# Designing a minibinder for an HTH hxlR-type domain-containing protein

A proline, the second of two in a row on a loop, is the most distinctive residue of this site. The target is an HTH hxlR-type domain-containing protein, and the binder is a 73-residue minibinder. All structures and binding outcomes here are model outputs, not measurements.

Target sequence: MVEFLCGLDAAVAVVGGKWKPLILWALSVEPRRTGELRRELSGVSEKVLTQQLRELERDGVVHREIHQQVPPKVVYRLTRKGAALDRALRPLGEWGEEHMDAIREVRA

Starting binder: SPPKRYTKRERARYRRQAAALRRAGRMSDDVFDVFVDFYVILQDAEEEGEEPEDDNLRVFGLFADYIDMLLAQ

Predicted starting complex, target first:
């Protein structure tokens, strides 16, 4: 059974890890097809990206739009909840921009 | 009507055929990338012992039909 200590705990459960915040950021710019996401997120494997997107979809943050044509076309976009989550992440990103050089030096 | 189901062996065959078509320039990278997504989804469902969603099966079937069409040319 999943329990959260607070709202921050729940938010981290949704966006925790390297790829999910970056996926949200990419989709905040515009809806994207799978290939576009893979190119944006250099280094992510096909399996990992697909799994990350499925988890974000299950959490109601991302919507997978399927166009049943031949060949099929699939586009990912943020849901309303996902857009709100992306906006909530922006101050965190600003903190990262301010401190990333110092963080890089410590971790070198 | 219920969507067609594919065995693990059948899905693997389509994966190999799609890769060959892409290498030959007969399938675009974008189409191949989307096909691989649905291949992975169905593989994961089977590995986890989960029933695949009908929409995922239908989309995989559309790719299978497309691959069959290209091979018949």

That proline, target P72, meets binder helix 3, while binder helix 2 lies across the target's helices and strands. Each trial makes replacements in the baseline, the best binder so far.

## Trial 1

Q: With D33S + D37A + I41A, is predicted binding tightened or loosened?

A: Loosened, by the look of it. On helix 2, binder D33 and D37 form salt bridges with target R38, D37 hydrogen-bonds to target T34 and T50, and binder I41 rests against target T50 and R54. Shortening all three probably removes too much support, and the variant cannot be placed reliably.

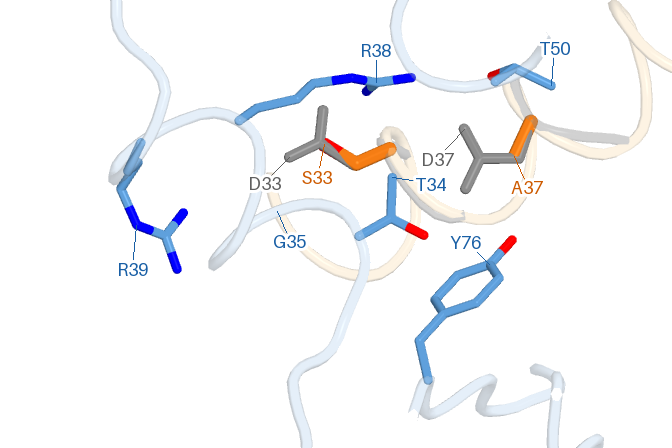
D33S and D37A, laid onto the baseline's pose near target T34, R38 and T50, with old side chains gray, new ones orange and target residues blue. Throughout, dashed lines are the polar contacts of just the one model drawn; the text goes by what most predictions agree on, which may be fewer bonds.

## Trial 2

Q: What consequence does L62V have for binding?

A: Predicted binding becomes weaker. Binder L62, on helix 3, lies against target Q68 and P72. Valine may fit less well because it is shorter and branches nearer the backbone, though the variant's position is uncertain.

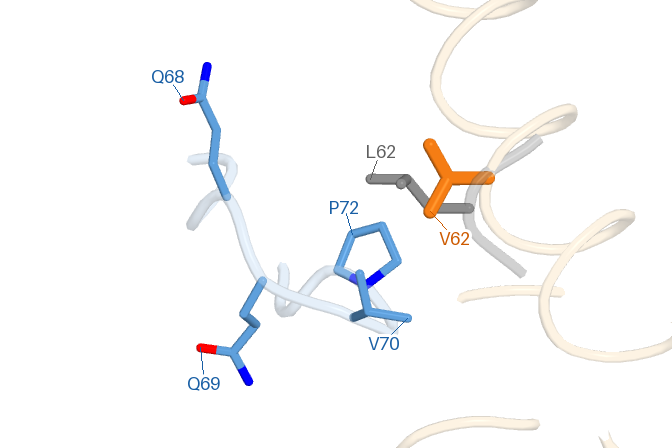
L62V beside target Q68 and P72.

## Trial 3

Q: Does V36G + D37L + L62E affect how the binder binds?

A: It seems to: modelled binding weakens. In the baseline, binder V36 touches target E46, binder D37 makes its polar contacts, and binder L62 covers target P72. Glycine can destabilize a helix, and glutamate is a poor partner for a proline ring, but without a dependable pose no single replacement can be blamed.

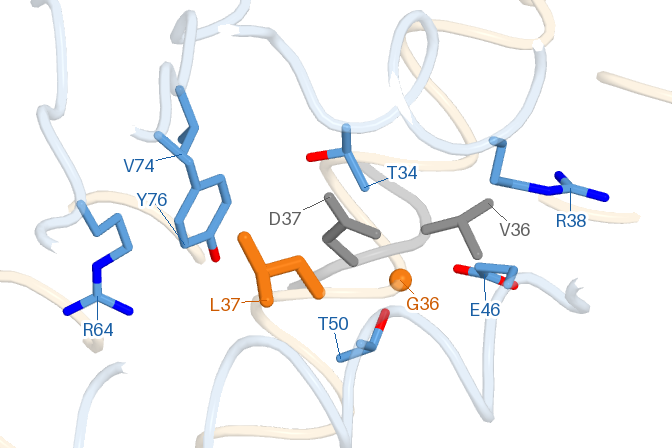
D37L and V36G near target T34, R38, E46 and T50.

## Trial 4

Q: Does binding rise after R15Q + I41V + N56R?

A: No, it is predicted to fall. Binder R15, on helix 1, has no lasting contact here. Valine trims the side chain facing target T50 and R54, while arginine replaces a helix 3 hydrogen-bond partner of target R64. Repulsion between the arginines is plausible, although the modelled complex is too uncertain to show it.

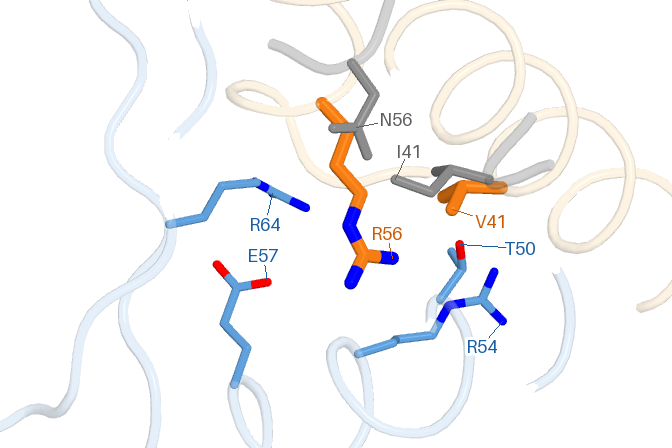
I41V and N56R with target T50, R54 and R64.

## Trial 5

Q: With V36I + N56Q, is predicted binding tightened or loosened?

A: Loosened, it appears. Each replacement adds one carbon, at the positions facing target E46 and R64 respectively. No trustworthy pose emerges, so the contacts leave this result unexplained.

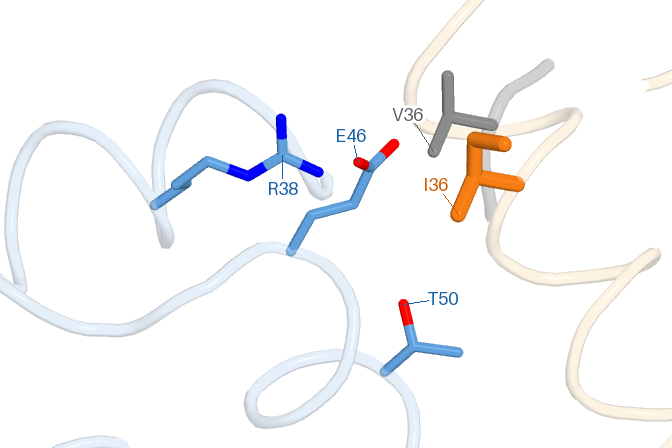
V36I near target R38, E46 and T50.

## Trial 6

Q: What consequence does D30L have for binding?

A: Computed binding becomes weaker. Binder D30, on helix 2, forms salt bridges with target R33 and R39. Leucine cannot supply that charge, which may be why the variant finds no clear placement. The starting design remains the baseline.

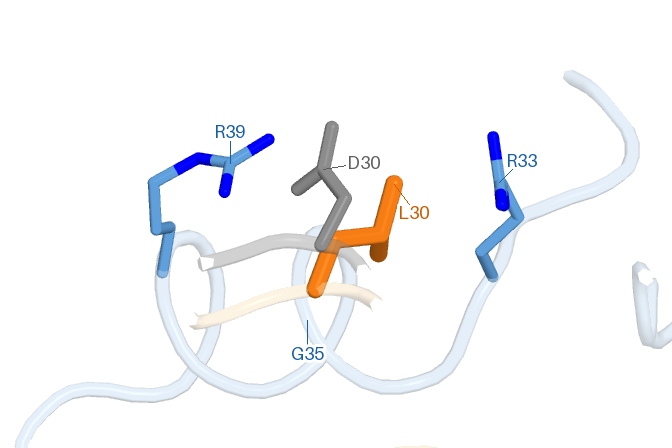
D30L beside target R33 and R39.

## Trial 7

Q: Does D44L + N56D affect how the binder binds?

A: It seems to: predicted binding improves greatly. Binder position 44, on helix 2, trades salt bridges with target K47 and R54 for packing against target Q51. At binder position 56, the hydrogen bond to target R64 becomes a salt bridge. Elsewhere, binder R15 pairs with target E46 and binder D37 hydrogen-bonds to target Y76, while binder D30 loses target R39.

Leucine's suitability for helices and the new charge pair could each contribute. Both replacements enter the baseline.

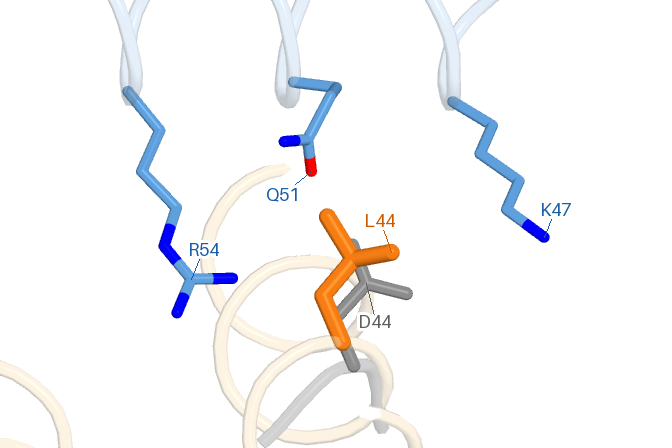
D44L among target K47, Q51 and R54.

## Trial 8

Q: Does binding rise after D30Q?

A: No, it is predicted to fall sharply. Binder D30 both leans on target R33 and forms a salt bridge with it, whereas glutamine only grazes it. Since leucine also fares worse here, the negative charge is probably what matters.

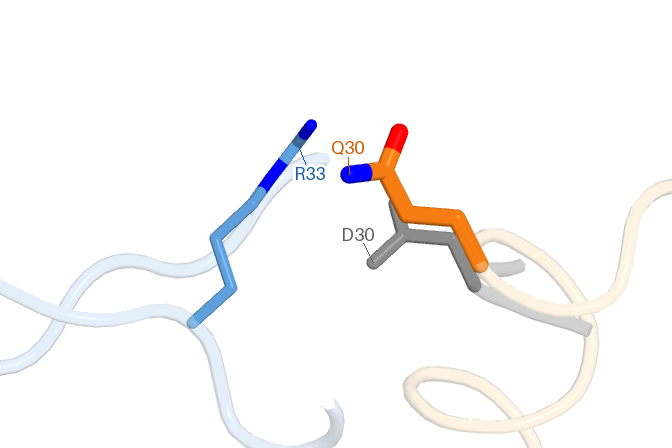
D30Q next to target R33.

## Trial 9

Q: With L44P, is predicted binding tightened or loosened?

A: Loosened, by the look of it. The contact with target Q51 disappears, as does the salt bridge from binder E47 to target K47. Proline lacks the backbone hydrogen that helices rely on, so it may distort this end of helix 2.

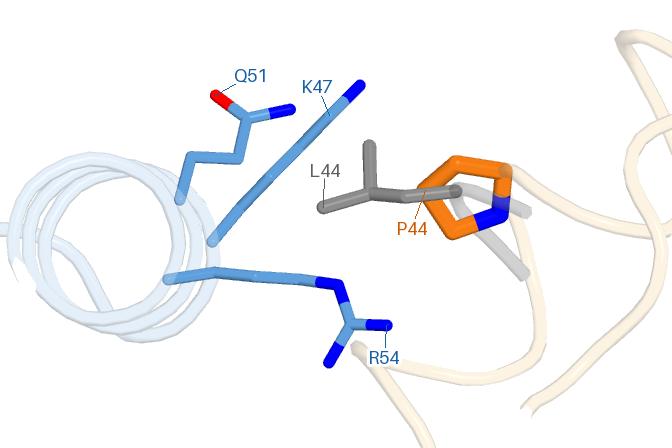
L44P with target K47, Q51 and R54.

## Trial 10

Q: What consequence does D55S + L62Y + F63Q have for binding?

A: Modelled binding becomes weaker. On binder helix 3, S55 gives up a faint contact with target Q68. Binder L62 and F63 both press on target P72, but the tyrosine only brushes it and the glutamine loses touch. Binder V59 and Y66 also lose contacts with that loop. The thinner packing probably outweighs a new salt bridge from binder E48 to target R58.

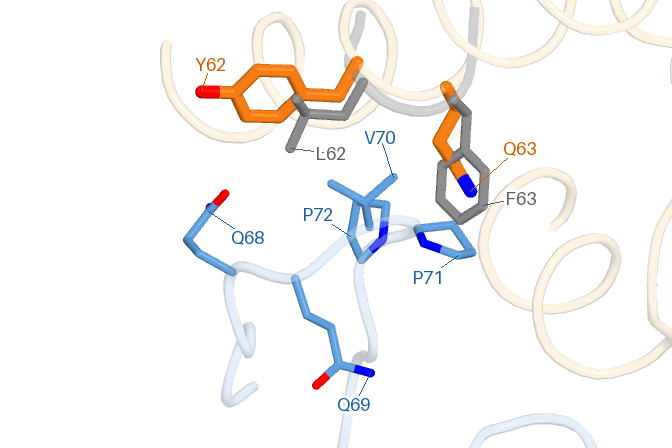
L62Y and F63Q by target Q68, V70, P71 and P72.

## Trial 11

Q: Does E48A affect how the binder binds?

A: It doesn't appear to: predicted binding is about the same. Binder E48, on helix 2, only skims target Q51 and R58 in this baseline, so there is probably little to lose when alanine makes no lasting contact. The baseline keeps E48.

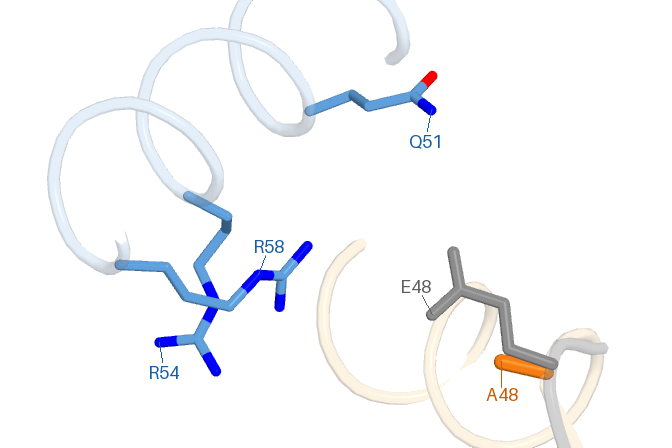
E48A near target Q51, R54 and R58.

## Trial 12

Q: Does binding rise after D55K + Y66Q?

A: No, it falls in the prediction. Binder K55 reaches target I66 but brings positive charge close to target R64. Further along helix 3, glutamine loses the tyrosine's hold on target V70 and P71. Either change could be responsible. Contacts also shift elsewhere, and new ones from binder E48 to target Q51 and R58 do not compensate.

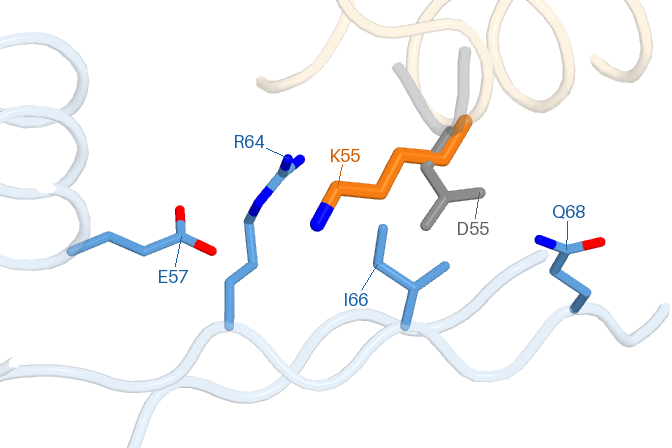
D55K with target R64, I66 and Q68.

## Trial 13

Q: With D37L + V40H, is predicted binding tightened or loosened?

A: Tightened, by the look of it. Binder position 37 exchanges hydrogen bonds to target T50 and Y76 for packing against target T34, T50, V74 and Y76, whose methyl groups and ring plausibly suit leucine. One turn along, binder H40 keeps valine's contacts with target K47 and T50 and adds target E46. Binder L44 and E48 gain contacts, while binder F38, I41 and V59 lose some.

Both replacements are carried forward. D37L also appears in the weaker variant of trial 3, so context seems to matter.

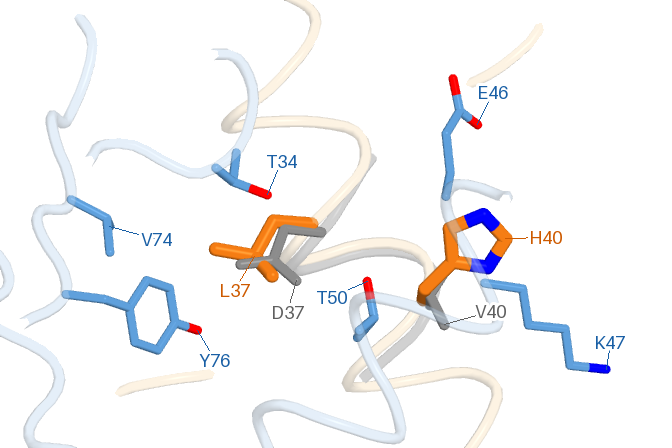
D37L and V40H among target T34, E46, K47, T50, V74 and Y76.

## Trial 14

Q: What consequence does F63L have for binding?

A: Predicted binding becomes stronger. Both side chains sit against target P72, while binder R15 loses target E46 and binder V34 eases off target V74. The contacts do not explain the gain. L63 joins the baseline.

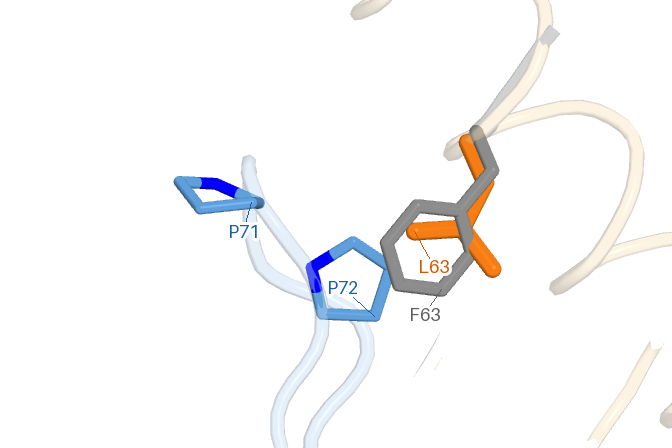
F63L beside target P71 and P72.

## Trial 15

Q: Does D33Y + H40V + L62E affect how the binder binds?

A: It seems to: computed binding weakens. Binder Y33 settles on target G35, which the aspartate only brushes, and binder R15 and F38 regain contacts. However, binder V40 does not reach target E46, and binder E62 loses target Q68 while setting a charge against target P72. These changes may outweigh the gains.

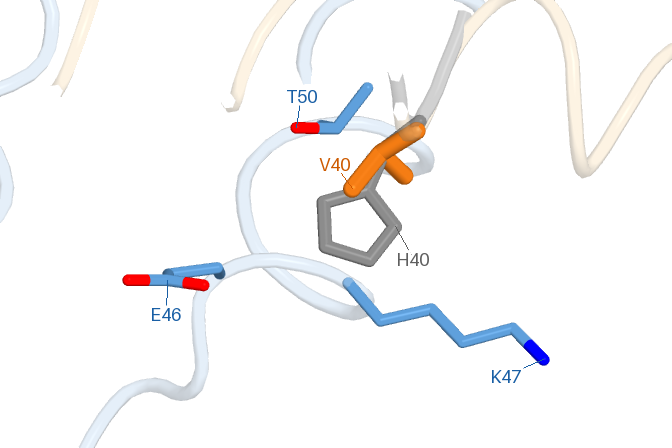
H40V near target E46, K47 and T50.

## Trial 16

Q: Does binding rise after V31D + V34D + D55E?

A: Yes, it is predicted to rise. On helix 2, binder D31 keeps valine's contact with target P71. Binder D34 turns a marginal position into a salt bridge with target R33, plus packing and a hydrogen bond to the backbone of target V74. Binder E55 swaps a faint touch on target Q68 for a salt bridge with target R64 and contact with target I66. Matching acids to arginines probably helps, though no replacement is tested alone. All three are kept.

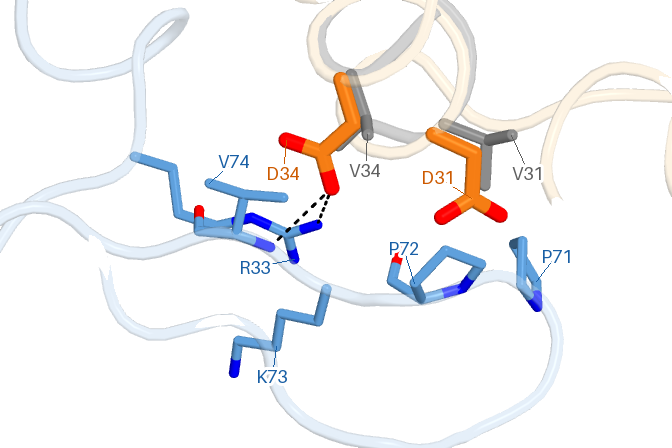
V34D and V31D with target R33, P71 and V74.

## What the target wants

The best design comes from trial 16 and is predicted to bind far better than the start. It carries V31D + V34D + D37L + V40H + D44L + D55E + N56D + F63L.

Final binder: SPPKRYTKRERARYRRQAAALRRAGRMSDDDFDDFVLFYHILQLAEEEGEEPEDEDLRVFGLLADYIDMLLAQ

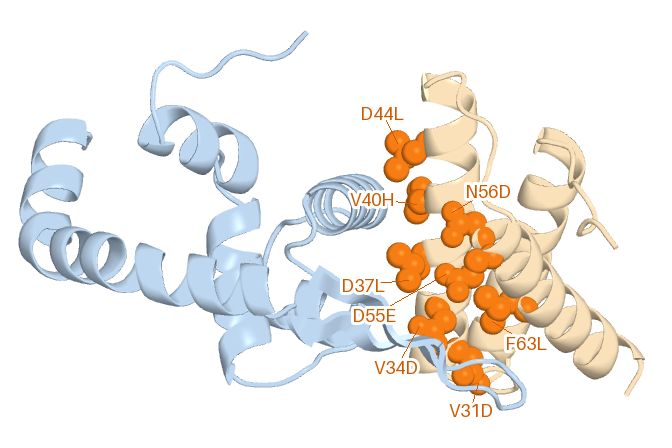
The whole final complex, with the target pale blue, the binder pale orange and side chains that differ from the start as orange spheres.

The predictions favor a largely nonpolar center bordered by acids. On helix 2, binder L37, F38, I41 and L44, joined by H40, cover the surface around target T50, R54 and V74. On helix 3, leucines at 62 and 63 and tyrosine at 66 meet the target's paired prolines.

Around that center, the favored acids are binder D30 and D34 for target R33, binder E55 and D56 for target R64, and binder E47, E48 and E50 for the patch of target K47, R54 and R58.

Single replacements argue against removing the charge at binder position 30, putting proline at 44 or shortening 62 to valine. With less certainty, the predictions also disfavor positive charge near target R64 and polar replacements at binder positions 62, 63 and 66.